The binder covers a mixed surface on ArsR1, an arsenic resistance transcriptional regulator from Clostridia: helices studded with charged and hydrophobic side chains, their adjoining loops, and a patch of strand.

Target sequence: MDRLQELFKILADETRLRILLLLYRKELCVCEISNILQVSQPKVSRHLAKLRDLGYVRDERQGQWIFYHLRIDNQLSKEILEKIISHIQEYPAALKDLERLSEMEKNKRLCERKNL

Starting antibody Fv: VH: EVQLLESGGGLVQPGGSLRLSCAASGFTDDNGYMSWVRQAPGKGLEWVSSIGGSGGSTYYADSVKGRFTISRDNSKNTLYLQMNSLRAEDTAVYYCARDYSRGSFFQIHFAVWGQGTTVTVSS VL: QAVLTQPASLSASPGASASLTCTLRSGISLNGYDTYWYQQKPGSPPQYLLRYFFDILKQQGSGVPSRFSGSKDASANAGILLISGLQSEDEADYYCMINHFDSIVFGGGTKLTVL

Co-folded model of the target and the binder:
Amino acid sequence: MDRLQELFKILADETRLRILLLLYRKELCVCEISNILQVSQPKVSRHLAKLRDLGYVRDERQGQWIFYHLRIDNQLSKEILEKIISHIQEYPAALKDLERLSEMEKNKRLCERKNL
Amino acid sequence: EVQLLESGGGLVQPGGSLRLSCAASGFTDDNGYMSWVRQAPGKGLEWVSSIGGSGGSTYYADSVKGRFTISRDNSKNTLYLQMNSLRAEDTAVYYCARDYSRGSFFQIHFAVWGQGTTVTVSS
Amino acid sequence: QAVLTQPASLSASPGASASLTCTLRSGISLNGYDTYWYQQKPGSPPQYLLRYFFDILKQQGSGVPSRFSGSKDASANAGILLISGLQSEDEADYYCMINHFDSIVFGGGTKLTVL
């Protein structure tokens, strides 16, 4: 029961939900998430720390950068997130976030890992 | 120009082992997901395994879990598939595939494919 | 477990259009997933064609002609690959694919004949 209650607490915060929906699409660093969501980097970092501590995202260091990705091992959590994603067209703010991600990819404004 | 080149296929008896390699060249970063996709003679495509850019995130199809191990060596830009306890149904062309850049597992799209290496498991 | 179903074969005339379907039959809505499409000619590896999520979130593969396009039929829970202005070179096997969390699922493929 505690795990289920914690999931709803996580999803109740608009910024955390928007972070999860972005990470469904792409592994991202704090600066990329901050730019897309138009939320300060310290605020994004605090939400990511909470998501990581609760086992919904993981971070991986690659050189000077830390990238976050979804890591969800609970079947009910996967199904709930999947259901939310299947209705994403009903939520203009979420669609706008995904559109901004797509535009940043096209314009090569995402952090890139280059061989040096 | 980006390229993937598989090697290590061959004829092996049931219960045997093989190690496949995929050499990657022309990519501008090391962080894209790399994958193995196979195709049995006259059949469709079947995903086998994927590994994240850092090598820490691994995923396997149920049909190969516990028998196959995916790994990568980013210093050599090479993907590996260790195949143990091979069965007749593992007979296929094994393709190496990769995305151009960083993504998530949920968005792997196999942008680039190699030519494949043939594995035949027969007594 | 997710299952994608494609018709085994489809025939169409040069210059016509072909509509290839890819139906998700596991009680999971396709609306939440990008549908990926691949073309495979005999003796060759597959080639990435495109992905389609919604009209505002789609991507054409490098060098893939605009006569290839993707869409979804929500009532049939199906992805659609539309090939307009069919050419003889479009004769190939076509596969759809989705990423379902812990696994990647291909459809069984459709053999397109242009005659």

Numbering is sequential along each chain. Binder residues are marked heavy or light; all others belong to the target. Every structure and outcome here is a computed prediction, not a laboratory measurement. Each candidate is compared with its parent, the best design so far.

## Candidate 1

What do heavy S54E, R102Y, S104L and F106I do to the starting design?

Predicted binding is greatly reduced. Tyrosine at heavy 102 loses arginine's salt bridge to E32, and leucine at heavy 104 loses serine's hydrogen bond to the Y24 backbone. The binder shifts, perhaps because these polar contacts anchor CDR-H3. The parent stays.

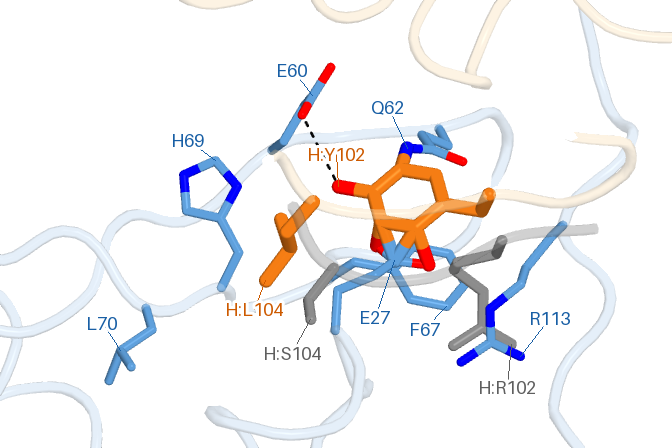
Heavy R102Y and S104L near target E27, Q62 and L70, with old side chains gray, new ones orange and target residues blue. Only one of the repeated predictions is pictured each time, with dashes for its possible hydrogen bonds; some don't hold up in repeat predictions, and the text doesn't count them.

## Candidate 2

How does heavy Q107L fare with light S29N, F54L and D102E?

Predicted binding is improved. Leucine at heavy 107 lies against Y24 as well as R25, plausibly suiting the ring and the arginine's hydrocarbon stem. Light E102 preserves the K78 salt bridge, while light L54 keeps Q89 but releases I88 and L95. No mutation can be credited alone; all four enter the new parent.

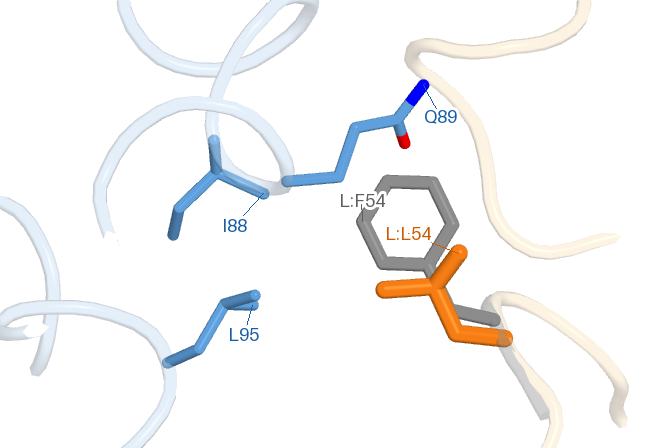
Light F54L beside target I88, Q89 and L95.

## Candidate 3

What follows from heavy S54H and F106I with light D34E and L57V?

They are predicted to destabilize the complex. Histidine at heavy 54 drops the hydrogen bond to E60, and the shorter light V57 no longer reaches L98. Either loss could matter, whereas heavy I106 and light E34 retain their predecessors' partners. None is kept.

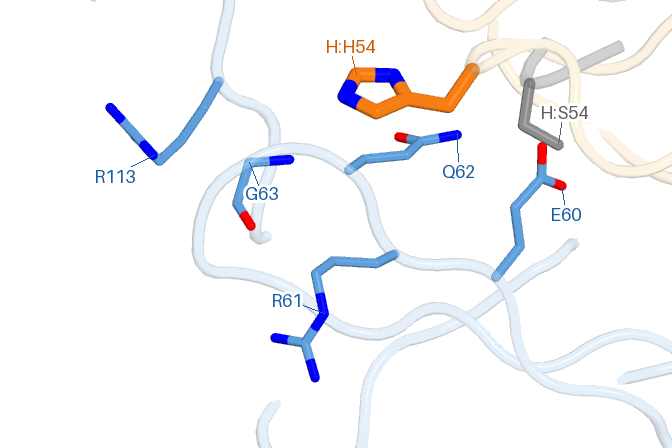
Heavy S54H beside target E60 and Q62.

## Candidate 4

What if heavy N31D, S104Y and F106S accompany light N31S?

Predicted binding is sharply reduced. Heavy D31 gains a salt bridge to R113, but heavy 106 loses the ring resting on Y24 and L70. The Y24 backbone hydrogen bond passes from heavy 104 to heavy S106 as the binder moves, suggesting that the bulky tyrosine reseats the loop. The parent remains.

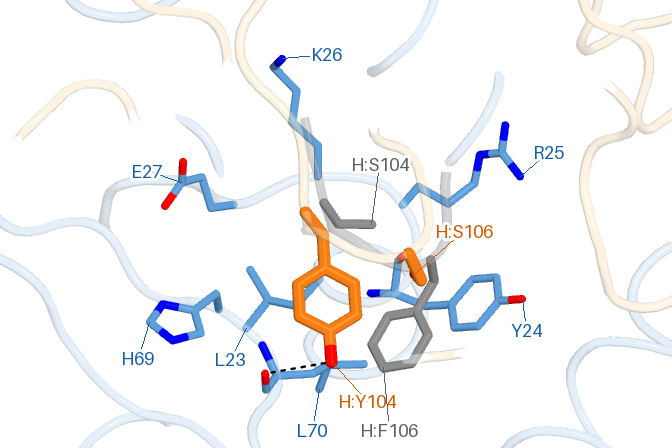
Heavy S104Y and F106S near target Y24, K26 and L70.

## Candidate 5

How do heavy D29Y, D30E and S104R perform with light D34Y?

They are predicted to strongly destabilize the complex and are discarded. No reliable placement emerges, so the new contacts are unknown. Plausibly, arginine at heavy 104 brings bulk and positive charge too near K26, while light Y34 lacks the charge that pairs with R25.

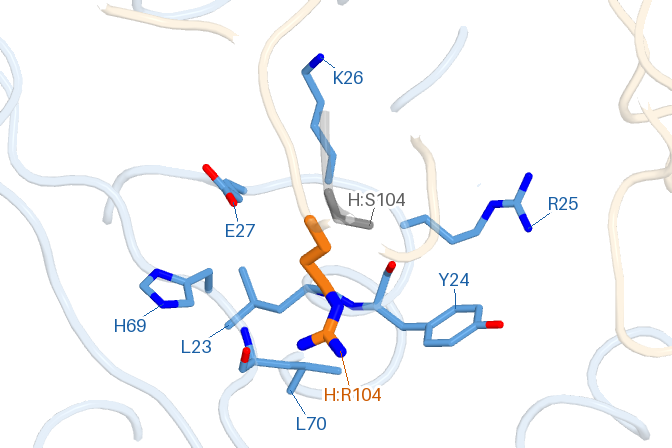
Heavy S104R, overlaid on the parent's pose, near target Y24, R25 and K26.

## Candidate 6

What results from heavy G53Q and G103H plus light D34W and R51Y?

Predicted binding is reduced. Light Y51 replaces a repulsion from R25 with a hydrogen bond, but light W34 abandons the R25 salt bridge to lean on I85. The backbone pairing with E27 also moves from heavy 103 to heavy R102. These exchanges apparently cost more than they return, and the parent stands.

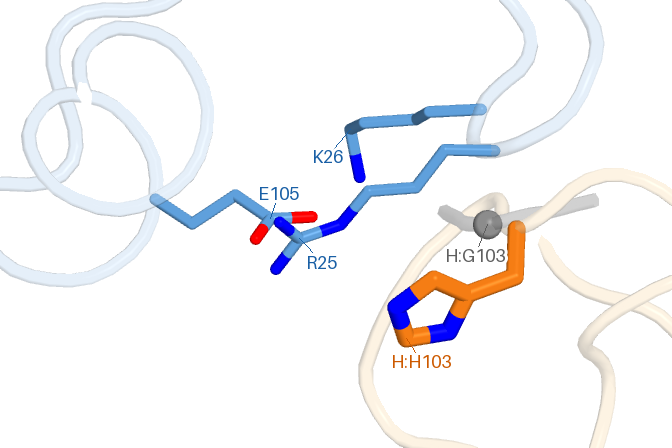
Heavy G103H near target R25, K26 and E105.

## Candidate 7

Where do heavy F106V and L107R with light Y33K and F101K lead?

Predicted binding is greatly reduced. Heavy V106 loses L70, and heavy R107 puts positive charge beside R25. Light K33 forfeits the E82 hydrogen bond; light K101 trades contact with Y24, K78 and E82 for an E79 salt bridge. New ion pairs in the shifted complex seem a poor substitute for the rings. Nothing carries forward.

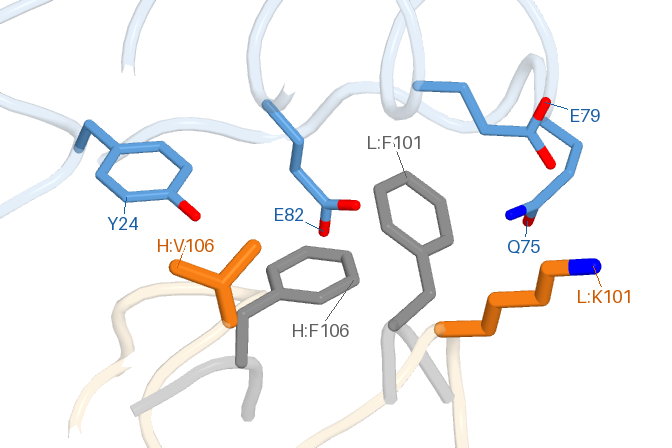
Light F101K and heavy F106V near target Y24, E79 and E82, with the parent overlaid on the new pose.

## Candidate 8

What is the effect of heavy R102F and L107Y with light R51E and F101Y?

The set is predicted to destabilize the complex severely. Phenylalanine at heavy 102 reproduces neither the E32 salt bridge nor the hydrogen bonds to the E27 and C111 backbones. That loss may outweigh the relief of repulsion at light 51 and the hydrogen bond from heavy Y107 to R25. The parent is retained.

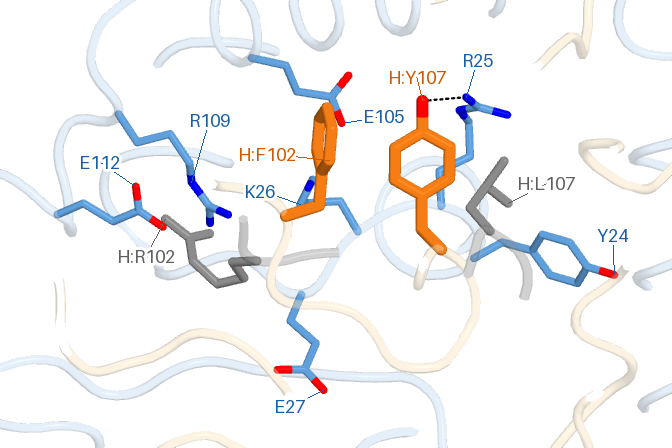
Heavy R102F and L107Y near target R25, K26 and E105.

## Candidate 9

How about heavy G103R, S104T and F106L with light N31Y?

Predicted binding is much reduced. Although threonine retains a hydroxyl, heavy T104 loses the Y24 backbone bond, and heavy R103 loses glycine's backbone pairing with E27. The binder shifts, suggesting little room for larger residues here. Light Y31 gains closer contact with S86 and Q89, but the set is dropped.

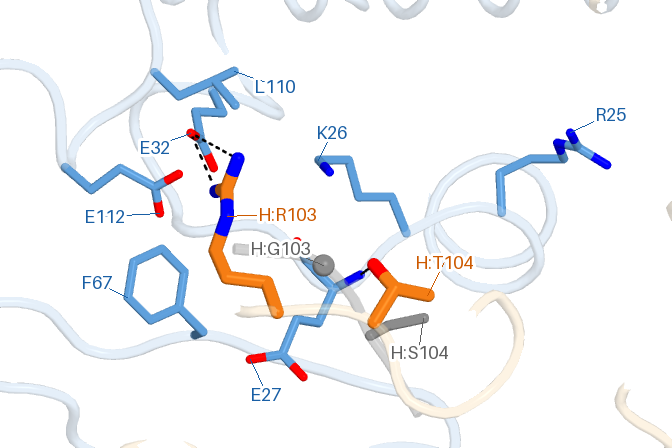
Heavy G103R and S104T near target K26 and E27, with the parent overlaid on the new pose.

## Candidate 10

What happens with heavy N31P, R102G and S104I plus light Y33E?

They are predicted to destabilize the complex greatly, so the parent stays. The pose is too uncertain to read. Chemically, the heavy mutations remove side chains that bond to R113, E32 and the Y24 backbone, and light E33 would probably repel E82.

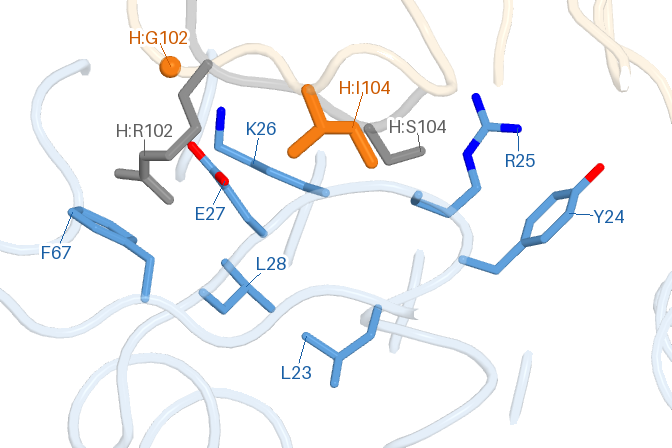
Heavy R102G and S104I with target Y24, K26, E27 and F67.

## Candidate 11

What do heavy D29F, N31G, G53R and F105P do together?

They are predicted to stabilize the complex. Where glycine offered little contact, heavy R53 forms salt bridges with E27 and E60 and hydrogen bonds to the E60 backbone. Heavy F29 removes a negative charge near E112. Better charge matching may outweigh heavy G31's loss of the R113 hydrogen bond, though the binder also shifts and no mutation is isolated. This becomes the parent.

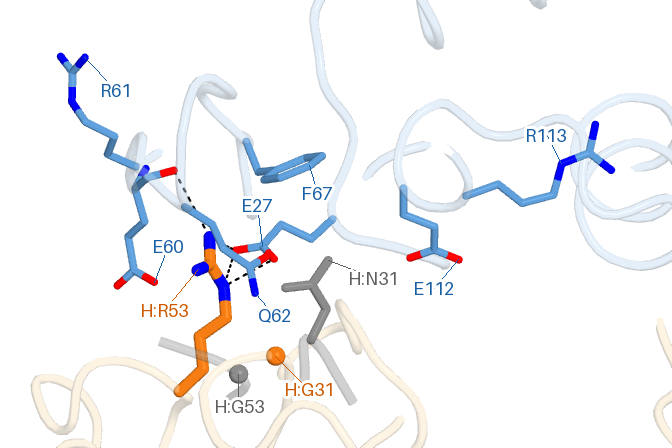
Heavy G53R and N31G near target E27, E60 and R113.

## Candidate 12

How does this parent respond to heavy S54R, R102N and G103I with light L54N?

Predicted binding is reduced. Heavy N102 maintains backbone pairing with E27 but loses the salt bridges to E32 and E112. In the altered pose, hydrogen bonds from heavy R54 to the R61 backbone and light N54 to Q89 apparently fail to compensate. None is adopted.

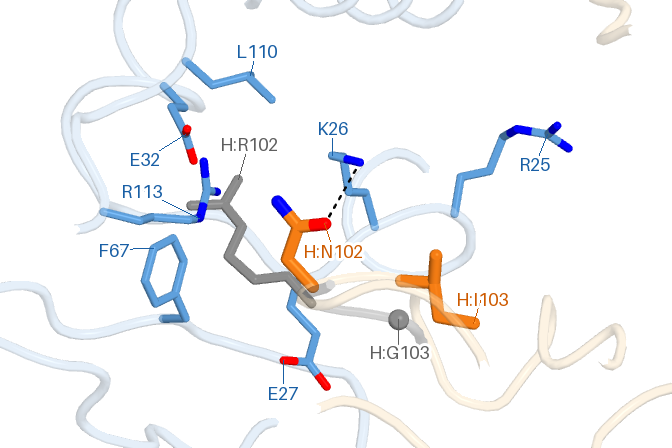
Heavy R102N and G103I near target E27, E32 and R113.

## Candidate 13

What comes of heavy D30S, S104T and L107V with light F101G?

Predicted binding is sharply reduced. Glycine at light 101 removes a ring spanning Q75, K78, E79 and E82, a likely cost. Heavy V107 still meets R25, and heavy T104 keeps the Y24 backbone bond this time, so their contacts reveal no obvious penalty. The parent holds.

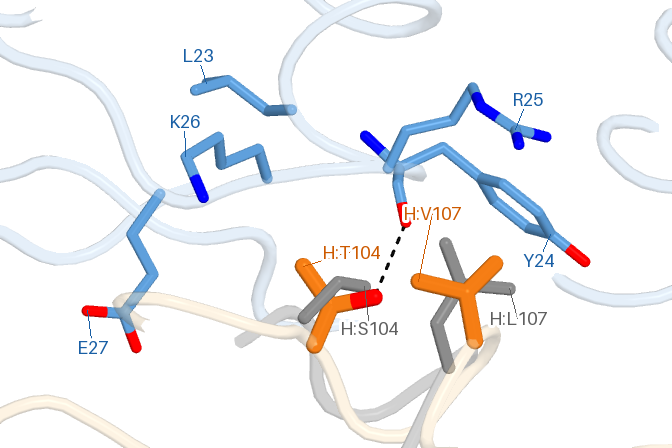
Heavy S104T and L107V beside target Y24, R25 and K26.

## Candidate 14

How does heavy R102V combine with light G32R, Y33R and L57F?

The combination is predicted to strongly destabilize the complex. The binder repositions, light R32 and light R33 pair with E90 and E82, and light F57 reaches L101 and S102. Yet heavy V102 gives up E32, E112 and F67, which may count for more. The parent continues.

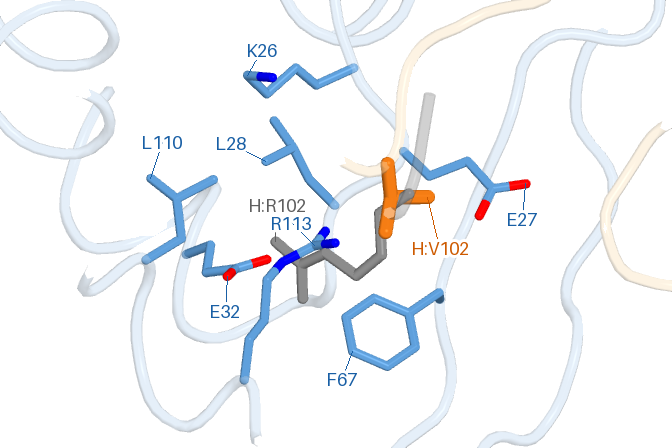
Heavy R102V near target E27, E32 and F67.

## Candidate 15

What about heavy S54T, S57N and R102Y with light E102R?

Predicted binding is reduced. Heavy T54 preserves the E60 hydrogen bond, but heavy Y102 loses arginine's salt bridges. Light R102 turns attraction to K78 into repulsion, despite bonding to the I72 backbone. Poorer charge matching is the likely cause, and the mutations are set aside.

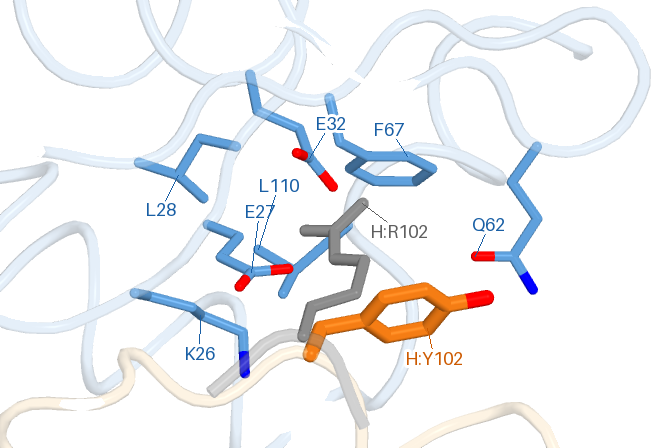
Heavy R102Y beside target E27, E32 and F67.

## Candidate 16

What does heavy G103E yield with light D34L, I56M and F101Y?

Predicted binding is greatly reduced. Light L34 cannot form the R25 salt bridge, and light Y101 retains only K78 among phenylalanine's partners; both changes plausibly contribute. Light M56 exchanges L95 for E99, while heavy E103 merely grazes R25 and E27. The parent is kept.

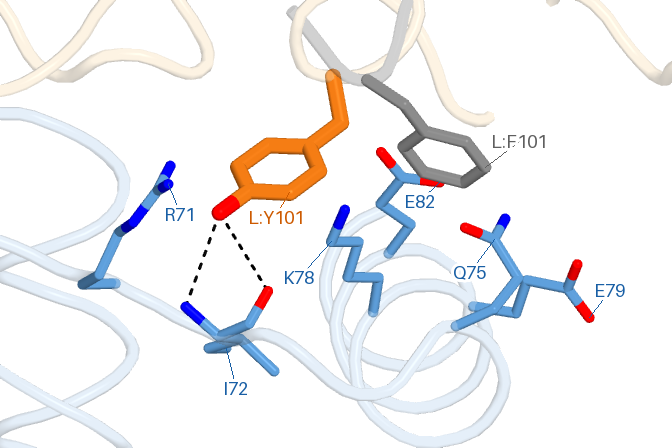
Light F101Y near target Q75, K78, E79 and E82.

## What the target wants

Candidate 11 is the best design, with predicted binding greatly improved over the start. It carries heavy D29F, N31G, G53R, F105P and Q107L, and light S29N, F54L and D102E.

Final sequences: VH: EVQLLESGGGLVQPGGSLRLSCAASGFTFDGGYMSWVRQAPGKGLEWVSSIGRSGGSTYYADSVKGRFTISRDNSKNTLYLQMNSLRAEDTAVYYCARDYSRGSPFLIHFAVWGQGTTVTVSS VL: QAVLTQPASLSASPGASASLTCTLRSGINLNGYDTYWYQQKPGSPPQYLLRYFLDILKQQGSGVPSRFSGSKDASANAGILLISGLQSEDEADYYCMINHFESIVFGGGTKLTVL

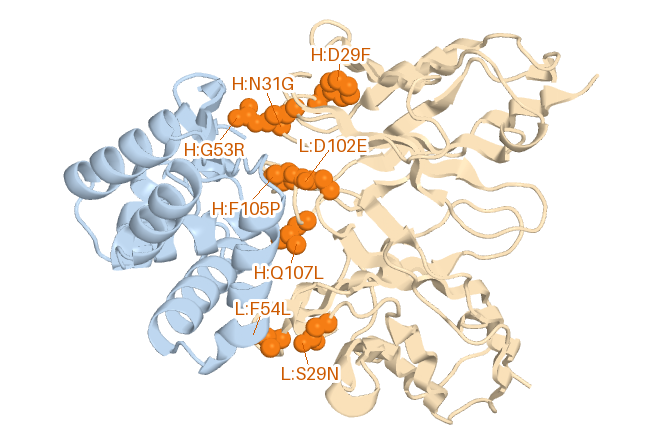
The final complex, with the target pale blue, the binder pale orange and side chains that differ from the start as orange spheres.

Because mutations come in groups, individual preferences are inferences. The predictions favor complementary charges: arginine at heavy 102 for E32 and E112, arginine at heavy 53 for E27 and E60, aspartate at light 34 for R25, and an acidic residue at light 102 for K78.

They also favor small residues where CDR-H3 meets Y24 through E27: glycine at heavy 103 and a hydrogen-bonding serine at heavy 104. Around these, they prefer phenylalanine at heavy 106 against Y24 and L70, leucine at heavy 107 against R25, and light Y33 and light F101 along the helix bearing E82.

The changes to avoid are replacing heavy R102, enlarging heavy 103 or 104, and exchanging those aromatic rings for small or charged side chains, even when new contacts appear elsewhere.